Nanobody design against ribosomal protein bL21

The target is large ribosomal subunit protein bL21 from the Microgenomates group: MKYAIIRVKGQQFKVSENDEIEVNNVAQESLKNLEPEVLFYADGEQVKIGNPTLSEVKVDLKFIKNFSDKKITIRKFKAKVGYRRKRGYRPQKTLLRVEKISVS

The starting nanobody, numbered sequentially along its chain, is: EVQLVESGGGLVQPGGSLRLSCVGSGRFFDAILVGWYRQAPGQEPEFLARIIEGVYIYYADSVKGRFTISRDLAKSTVYLQMDYLKPEDTAVYYCNAWVFEEGKEAWGQGTQVTVSS

Predicted structure:
Amino acid sequence: MKYAIIRVKGQQFKVSENDEIEVNNVAQESLKNLEPEVLFYADGEQVKIGNPTLSEVKVDLKFIKNFSDKKITIRKFKAKVGYRRKRGYRPQKTLLRVEKISVS
Amino acid sequence: EVQLVESGGGLVQPGGSLRLSCVGSGRFFDAILVGWYRQAPGQEPEFLARIIEGVYIYYADSVKGRFTISRDLAKSTVYLQMDYLKPEDTAVYYCNAWVFEEGKEAWGQGTQVTVSS
Repeated sequence: MKYAIIRVKGQQFKVSENDEIEVNNVAQESLKNLEPEVLFYADGEQVKIGNPTLSEVKVDLKFIKNFSDKKITIRKFKAKVGYRRKRGYRPQKTLLRVEKISVS
Repeated sequence: EVQLVESGGGLVQPGGSLRLSCVGSGRFFDAILVGWYRQAPGQEPEFLARIIEGVYIYYADSVKGRFTISRDLAKSTVYLQMDYLKPEDTAVYYCNAWVFEEGKEAWGQGTQVTVSS
């Protein structure tokens, strides 16, 4: 088995090649600067542990799409007596594919 | 935060056996990797054994067939059974773990094993 544990936008993921991960939305201009931190690598008995990161392991991510996640209801207000109705909030997400995990 | 405590070291005669224990706290049950190393004075640390993903077990060639790593999830404990001990096995023995939620490696403070007549 071959996988890495990476950190992207403050979130950690256990990934193999061709896996897809969902991260908090990435602005278009930031896509070209999206570099995962590699924390852990395993390939059979070959194990590399970052301190805290591994510079010798690279994980290539491909942008797939932006999308809205599941609706989150925040608050309700009634307009009649100063109450207002508020719409739910839908967090924006970015879908990425793990293209390649390589060791220099 | 995970903390690890080794125990079970001591003095043993050549050919004897010891079982080391590594008790983990916190998120230890989530460890991706749990393993054992040893270090003799003036030497670099030597890898001995590890469990990856709770199921994949690997041994260094120097101890294969003599040492056995195992775990007891209910007790948050990982063991190193050491058989047929030799004077060359004298060292401080350390356990370590890599815990996903922490994103980092944790180490114990070590337990001394001395193999001598």

Every structure and effect on binding described here is a computed estimate, and none has been measured.

The first variant combines E53D and Y58E in CDR2 with W98P in CDR3, and is expected to reduce affinity sharply. In the starting design, E53 hydrogen-bonds to target Y3 and forms a salt bridge with target K14. Y58 lies against target G44 and E45, bonding to the G44 backbone, while W98 covers the target's hydrophobic I5, L39 and F40. The variant has no reliable predicted placement. Losing the large tryptophan ring or bringing an acid near E45 could each be responsible.

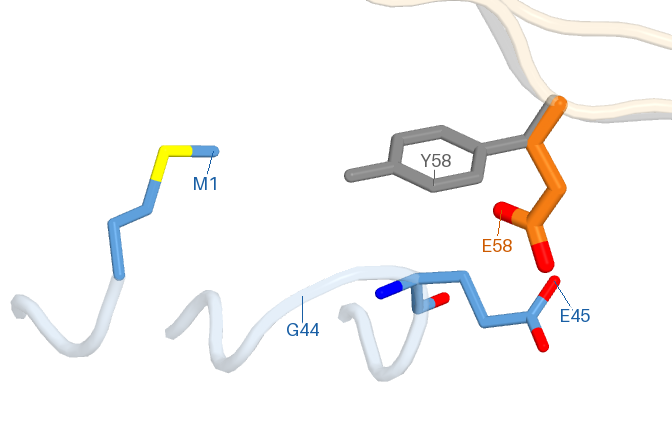
Y58E near target M1, G44 and E45, overlaid on the earlier pose, with the old side chain gray, the new one orange and target residues blue. These views use one predicted model apiece and draw its polar contacts as dashes; the text counts only contacts that most of the models share.

I52L and Y56I, both in CDR2, are expected to enhance affinity. I52 only grazes target M1, Y3, G44 and V47, whereas L52 settles against F40 and V47. Leucine branches farther from the backbone, which may help it reach this greasy surface. Position 56 trades its contact with target M1 for a light touch on G44, and binder R50 gains a hydrogen bond to the backbone of target E45. The share of each mutation is unknown, and the pair becomes the running best.

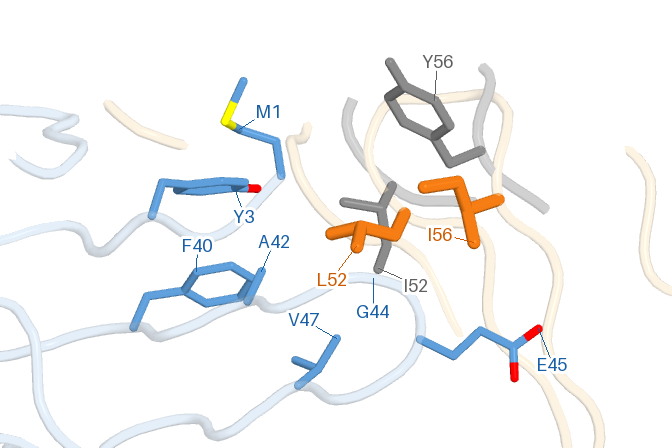
I52L and Y56I with target M1, Y3, F40, A42, G44, E45 and V47.

With R50K and I56V in CDR2, a large drop in affinity is expected, and the complex is no longer modelled with confidence. In the running best, R50 rests on target V47 as well as bonding to the E45 backbone, while I56 merely brushes G44. Lysine keeps the charge but is shorter and lacks arginine's flat hydrogen-bonding group, making it the likelier cause.

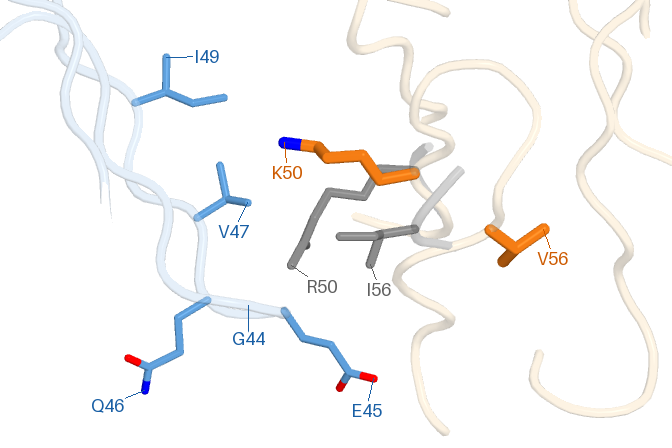
R50K and I56V superimposed on the earlier pose, near target E45, Q46 and V47.

The next variant carries I32L in CDR1, E53D in CDR2 and F100R in CDR3, and is expected to reduce affinity greatly. I32 normally touches target I5 and F40, and E53 pairs with Y3 and K14. F100 sits against target I5, Q12 and F13, with a backbone hydrogen bond to Q12. No dependable arrangement emerges for the variant. A positive charge beside I5 and F13 is a plausible problem, though the other mutations may contribute.

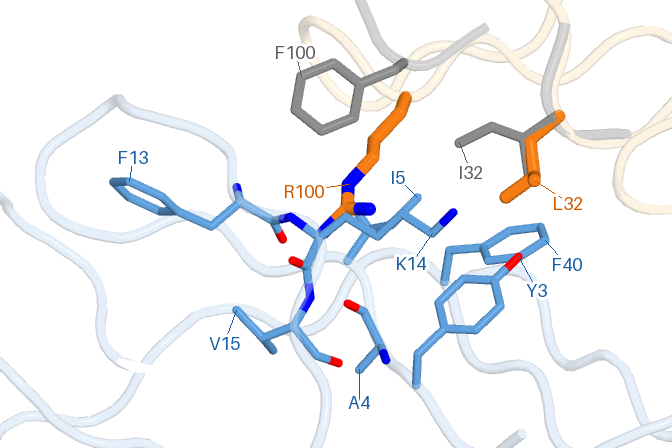
F100R and I32L on the earlier pose, near target I5, F13, K14 and F40.

Pairing I32V with R50K is also expected to cut affinity steeply, leaving the binding geometry uncertain. Valine shortens the side chain that reaches target I5 and F40, and lysine again replaces the arginine that holds the E45 backbone and V47. Two poor results with different partners cast suspicion on R50K without clearing I32V.

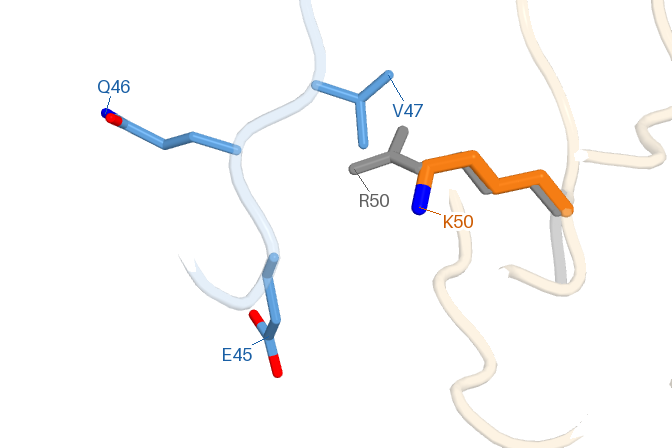
R50K overlaid on the earlier pose beside target E45, Q46 and V47.

E53I in CDR2 with E102Q in CDR3 is expected to reduce affinity by a wide margin. The prediction finds no convincing fit. Isoleucine can make neither the hydrogen bond to target Y3 nor the salt bridge to K14 that E53 provides. Since E102 only skims target Q12, the loss of a polar group at 53 seems the stronger explanation.

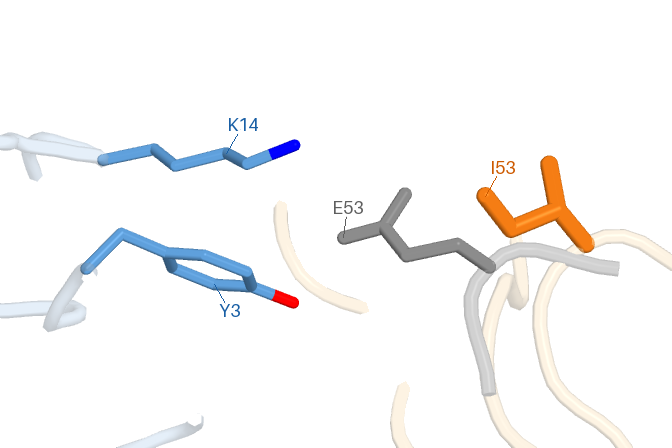
E53I on the earlier pose, with target Y3 and K14.

Much lower affinity is expected from R50P together with the CDR3 mutation G103K, and the nanobody has no well-defined position on the target. Proline removes the side chain that reaches the target E45 backbone and V47, and it constrains the binder's own backbone. G103 lies lightly against target R7, Q12 and L39, so lysine there could add both crowding and repulsion from R7.

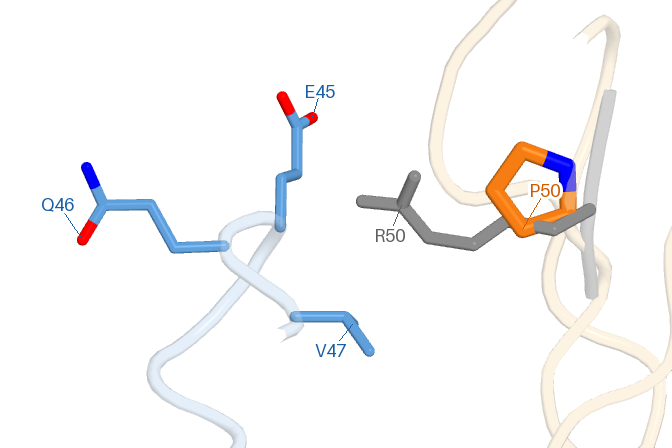
R50P superimposed on the earlier pose next to target E45, Q46 and V47.

The variant with L52F and F100L is expected to reduce affinity severely and yields no trustworthy complex. It enlarges the side chain that fits against target F40 and V47, and shrinks the one that spans I5, Q12 and F13. Both positions stay hydrophobic, which suggests that shape matters as well as greasiness at one or both.

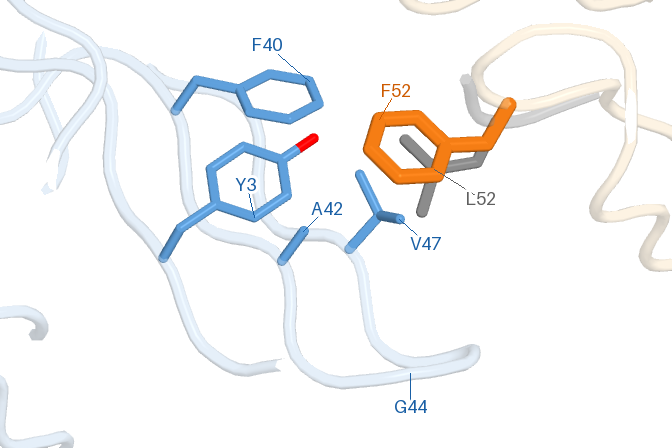
L52F on the earlier pose among target Y3, F40, A42, G44 and V47.

L52N and F100H change the same two positions, and here too affinity is expected to fall far. Asparagine is close to leucine in size but offers an amide to the nonpolar target F40 and V47. Histidine offers a smaller, more polar ring to I5 and F13. Lost hydrophobic contact may be why no clear binding mode is predicted.

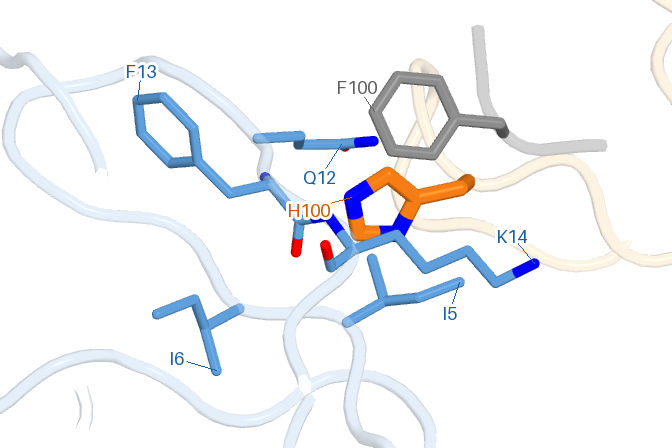
F100H overlaid on the earlier pose near target I5, Q12, F13 and K14.

Combining Y58H with W98L is expected to reduce affinity heavily, with no credible placement on the target. Y58 leans on target E45 in the running best, and W98 spreads across I5, L39 and F40. Leucine is hydrophobic but may be too small to cover that patch, although the effect of the histidine cannot be separated out.

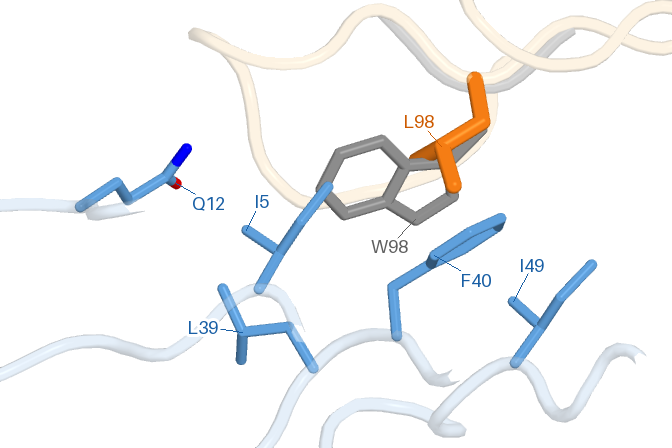
W98L on the earlier pose with target I5, Q12, L39, F40 and I49.

Y58F with the CDR3 mutation E105F is expected to reduce affinity, though less drastically, and the complex can still be modelled. Without its hydroxyl, the ring at 58 keeps only a faint contact with target E45. F105 lies against target I49, as E105 does. The weaker contact at 58 may account for the decline, but the bulky ring at 105 could also play a part.

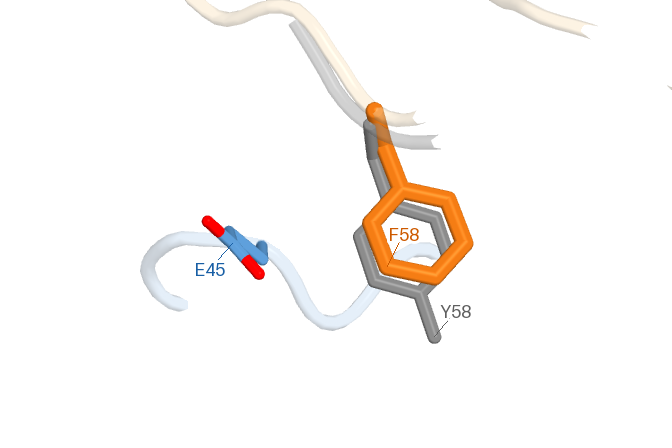
Y58F beside target E45.

For R50K with F100Y, the expectation is a major loss of affinity, and the orientation of the nanobody is unresolved. The arginine that meets target E45 and V47 is again replaced, and a hydroxyl is added to the ring facing I5, Q12 and F13. Because every variant containing R50K has fared this badly, the result says little about tyrosine at 100.

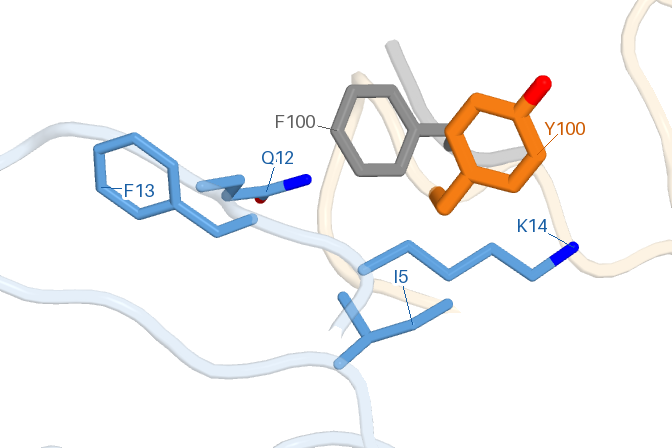
F100Y superimposed on the earlier pose near target I5, Q12, F13 and K14.

The triple variant L33F, Y58W and G103D, with a mutation in each CDR, is expected to reduce affinity substantially. L33 fits against target F40 and I49, Y58 against E45, and G103 passes close to R7, Q12 and L39. All three replacements are larger, so crowding is a reasonable guess, but the predicted complex is too uncertain to show where.

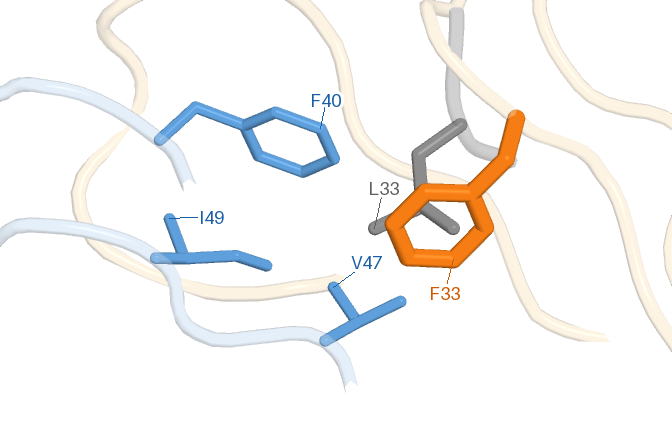
L33F with target F40, V47 and I49.

E53D together with V99T in CDR3 is expected to enhance affinity. The shorter D53 gives up the salt bridge to target K14, but keeps the hydrogen bond to Y3 and now also nestles against that residue. Binder L52 adds a contact with target A42. Neither valine nor threonine at 99 touches the target consistently, so any contribution from that mutation is probably indirect. This variant becomes the running best, and it suggests that the earlier variants containing E53D suffered from their other mutations.

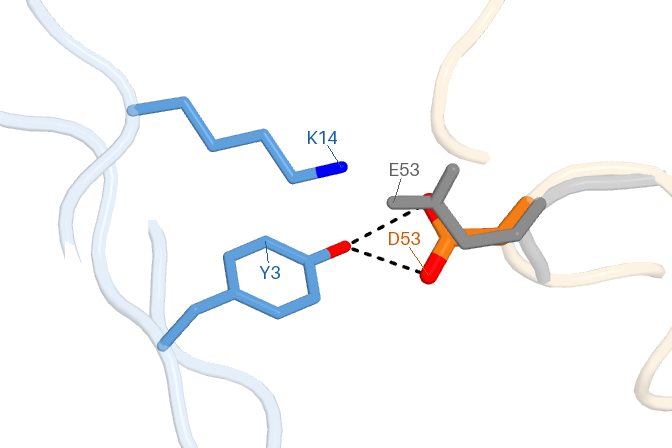
E53D with target Y3 and K14.

W98F and E102D, both in CDR3, are expected to leave affinity essentially unchanged. F98 retains the tryptophan's contacts with target I5, L39 and F40 and also reaches I49, so a smaller aromatic ring appears sufficient here. D102 lightly touches target Q12, where E102 has no lasting contact. The added contacts bring no clear benefit, and the running best stays as it is.

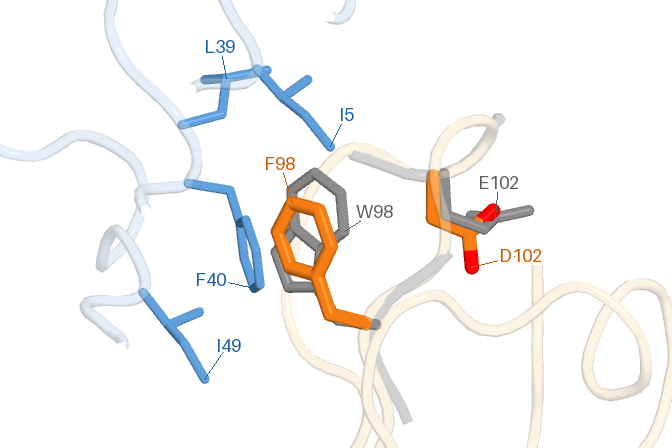
W98F and E102D, with target I5, L39, F40 and I49.

When W98F and E102D are joined by E105L, the variant is expected to enhance affinity over the running best. F98 again meets target I5, L39, F40 and I49, and D102 grazes R7 and Q12. L105 contacts target I49 just as E105 does, but presents a hydrocarbon side chain instead of an acid, and binder L33 gains a contact with target V47. Since the other two mutations are neutral as a pair, the gain points to E105L in this background, probably because leucine better matches the nonpolar I49. All three mutations are kept.

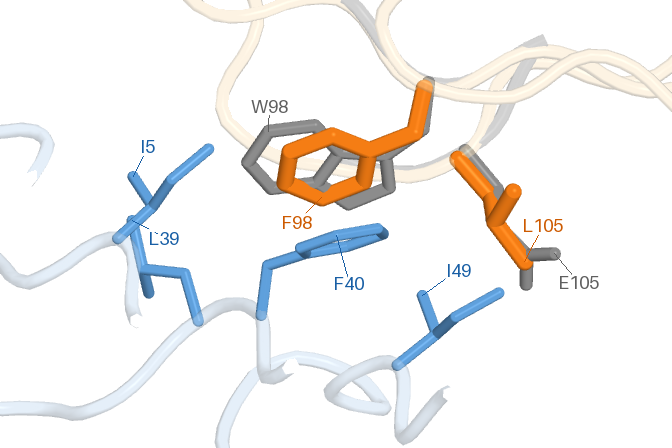
W98F and E105L with target I5, L39, F40 and I49.

This last variant is the best overall, carrying I52L, E53D, Y56I, W98F, V99T, E102D and E105L. Its interface is predicted with confidence, and it is expected to enhance affinity greatly over the starting design.

Its sequence is: EVQLVESGGGLVQPGGSLRLSCVGSGRFFDAILVGWYRQAPGQEPEFLARILDGVIIYYADSVKGRFTISRDLAKSTVYLQMDYLKPEDTAVYYCNAFTFEDGKLAWGQGTQVTVSS

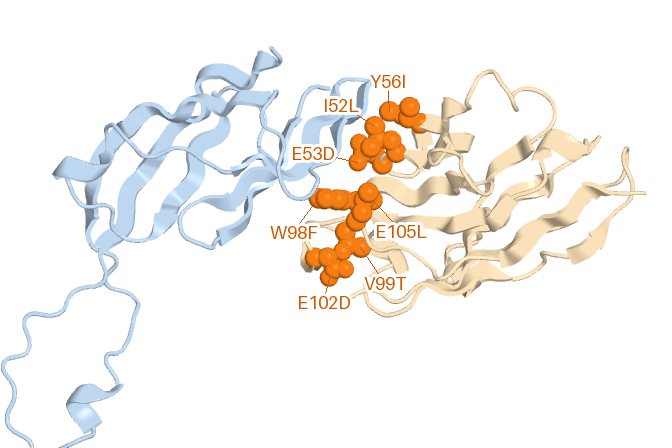
The final complex, with the target pale blue, the binder pale orange and side chains that differ from the start as orange spheres.

The predictions favor a binder that covers the hydrophobic strand residues I5, L39, F40, V47 and I49 of bL21 with closely fitting nonpolar side chains. On the nanobody, that means I32 and L33 against target F40, leucine at 52 against F40, A42 and V47, an aromatic ring at 98, and leucine at 105 beside I49. Phenylalanine at 100 extends the cover to target F13, while its backbone bonds to Q12.

The favored polar anchors are arginine at binder position 50, reaching the target E45 backbone, and an acid at 53, bonding to target Y3. The salt bridge to K14 appears dispensable. Binder positions 56, 99 and 102 accept the substitutions in the final design, in which I56 rests against target E45.

The predictions disfavor variants that replace R50 or F100, even conservatively, or that put a nonaromatic residue at 98, a hydrophobic one at 53, or a polar or bulkier one at 52. Variants altering I32, L33, Y58 or G103 also fare poorly. All of these mutations come in combinations, so they are cautions about each position and do not establish that any one is harmful alone.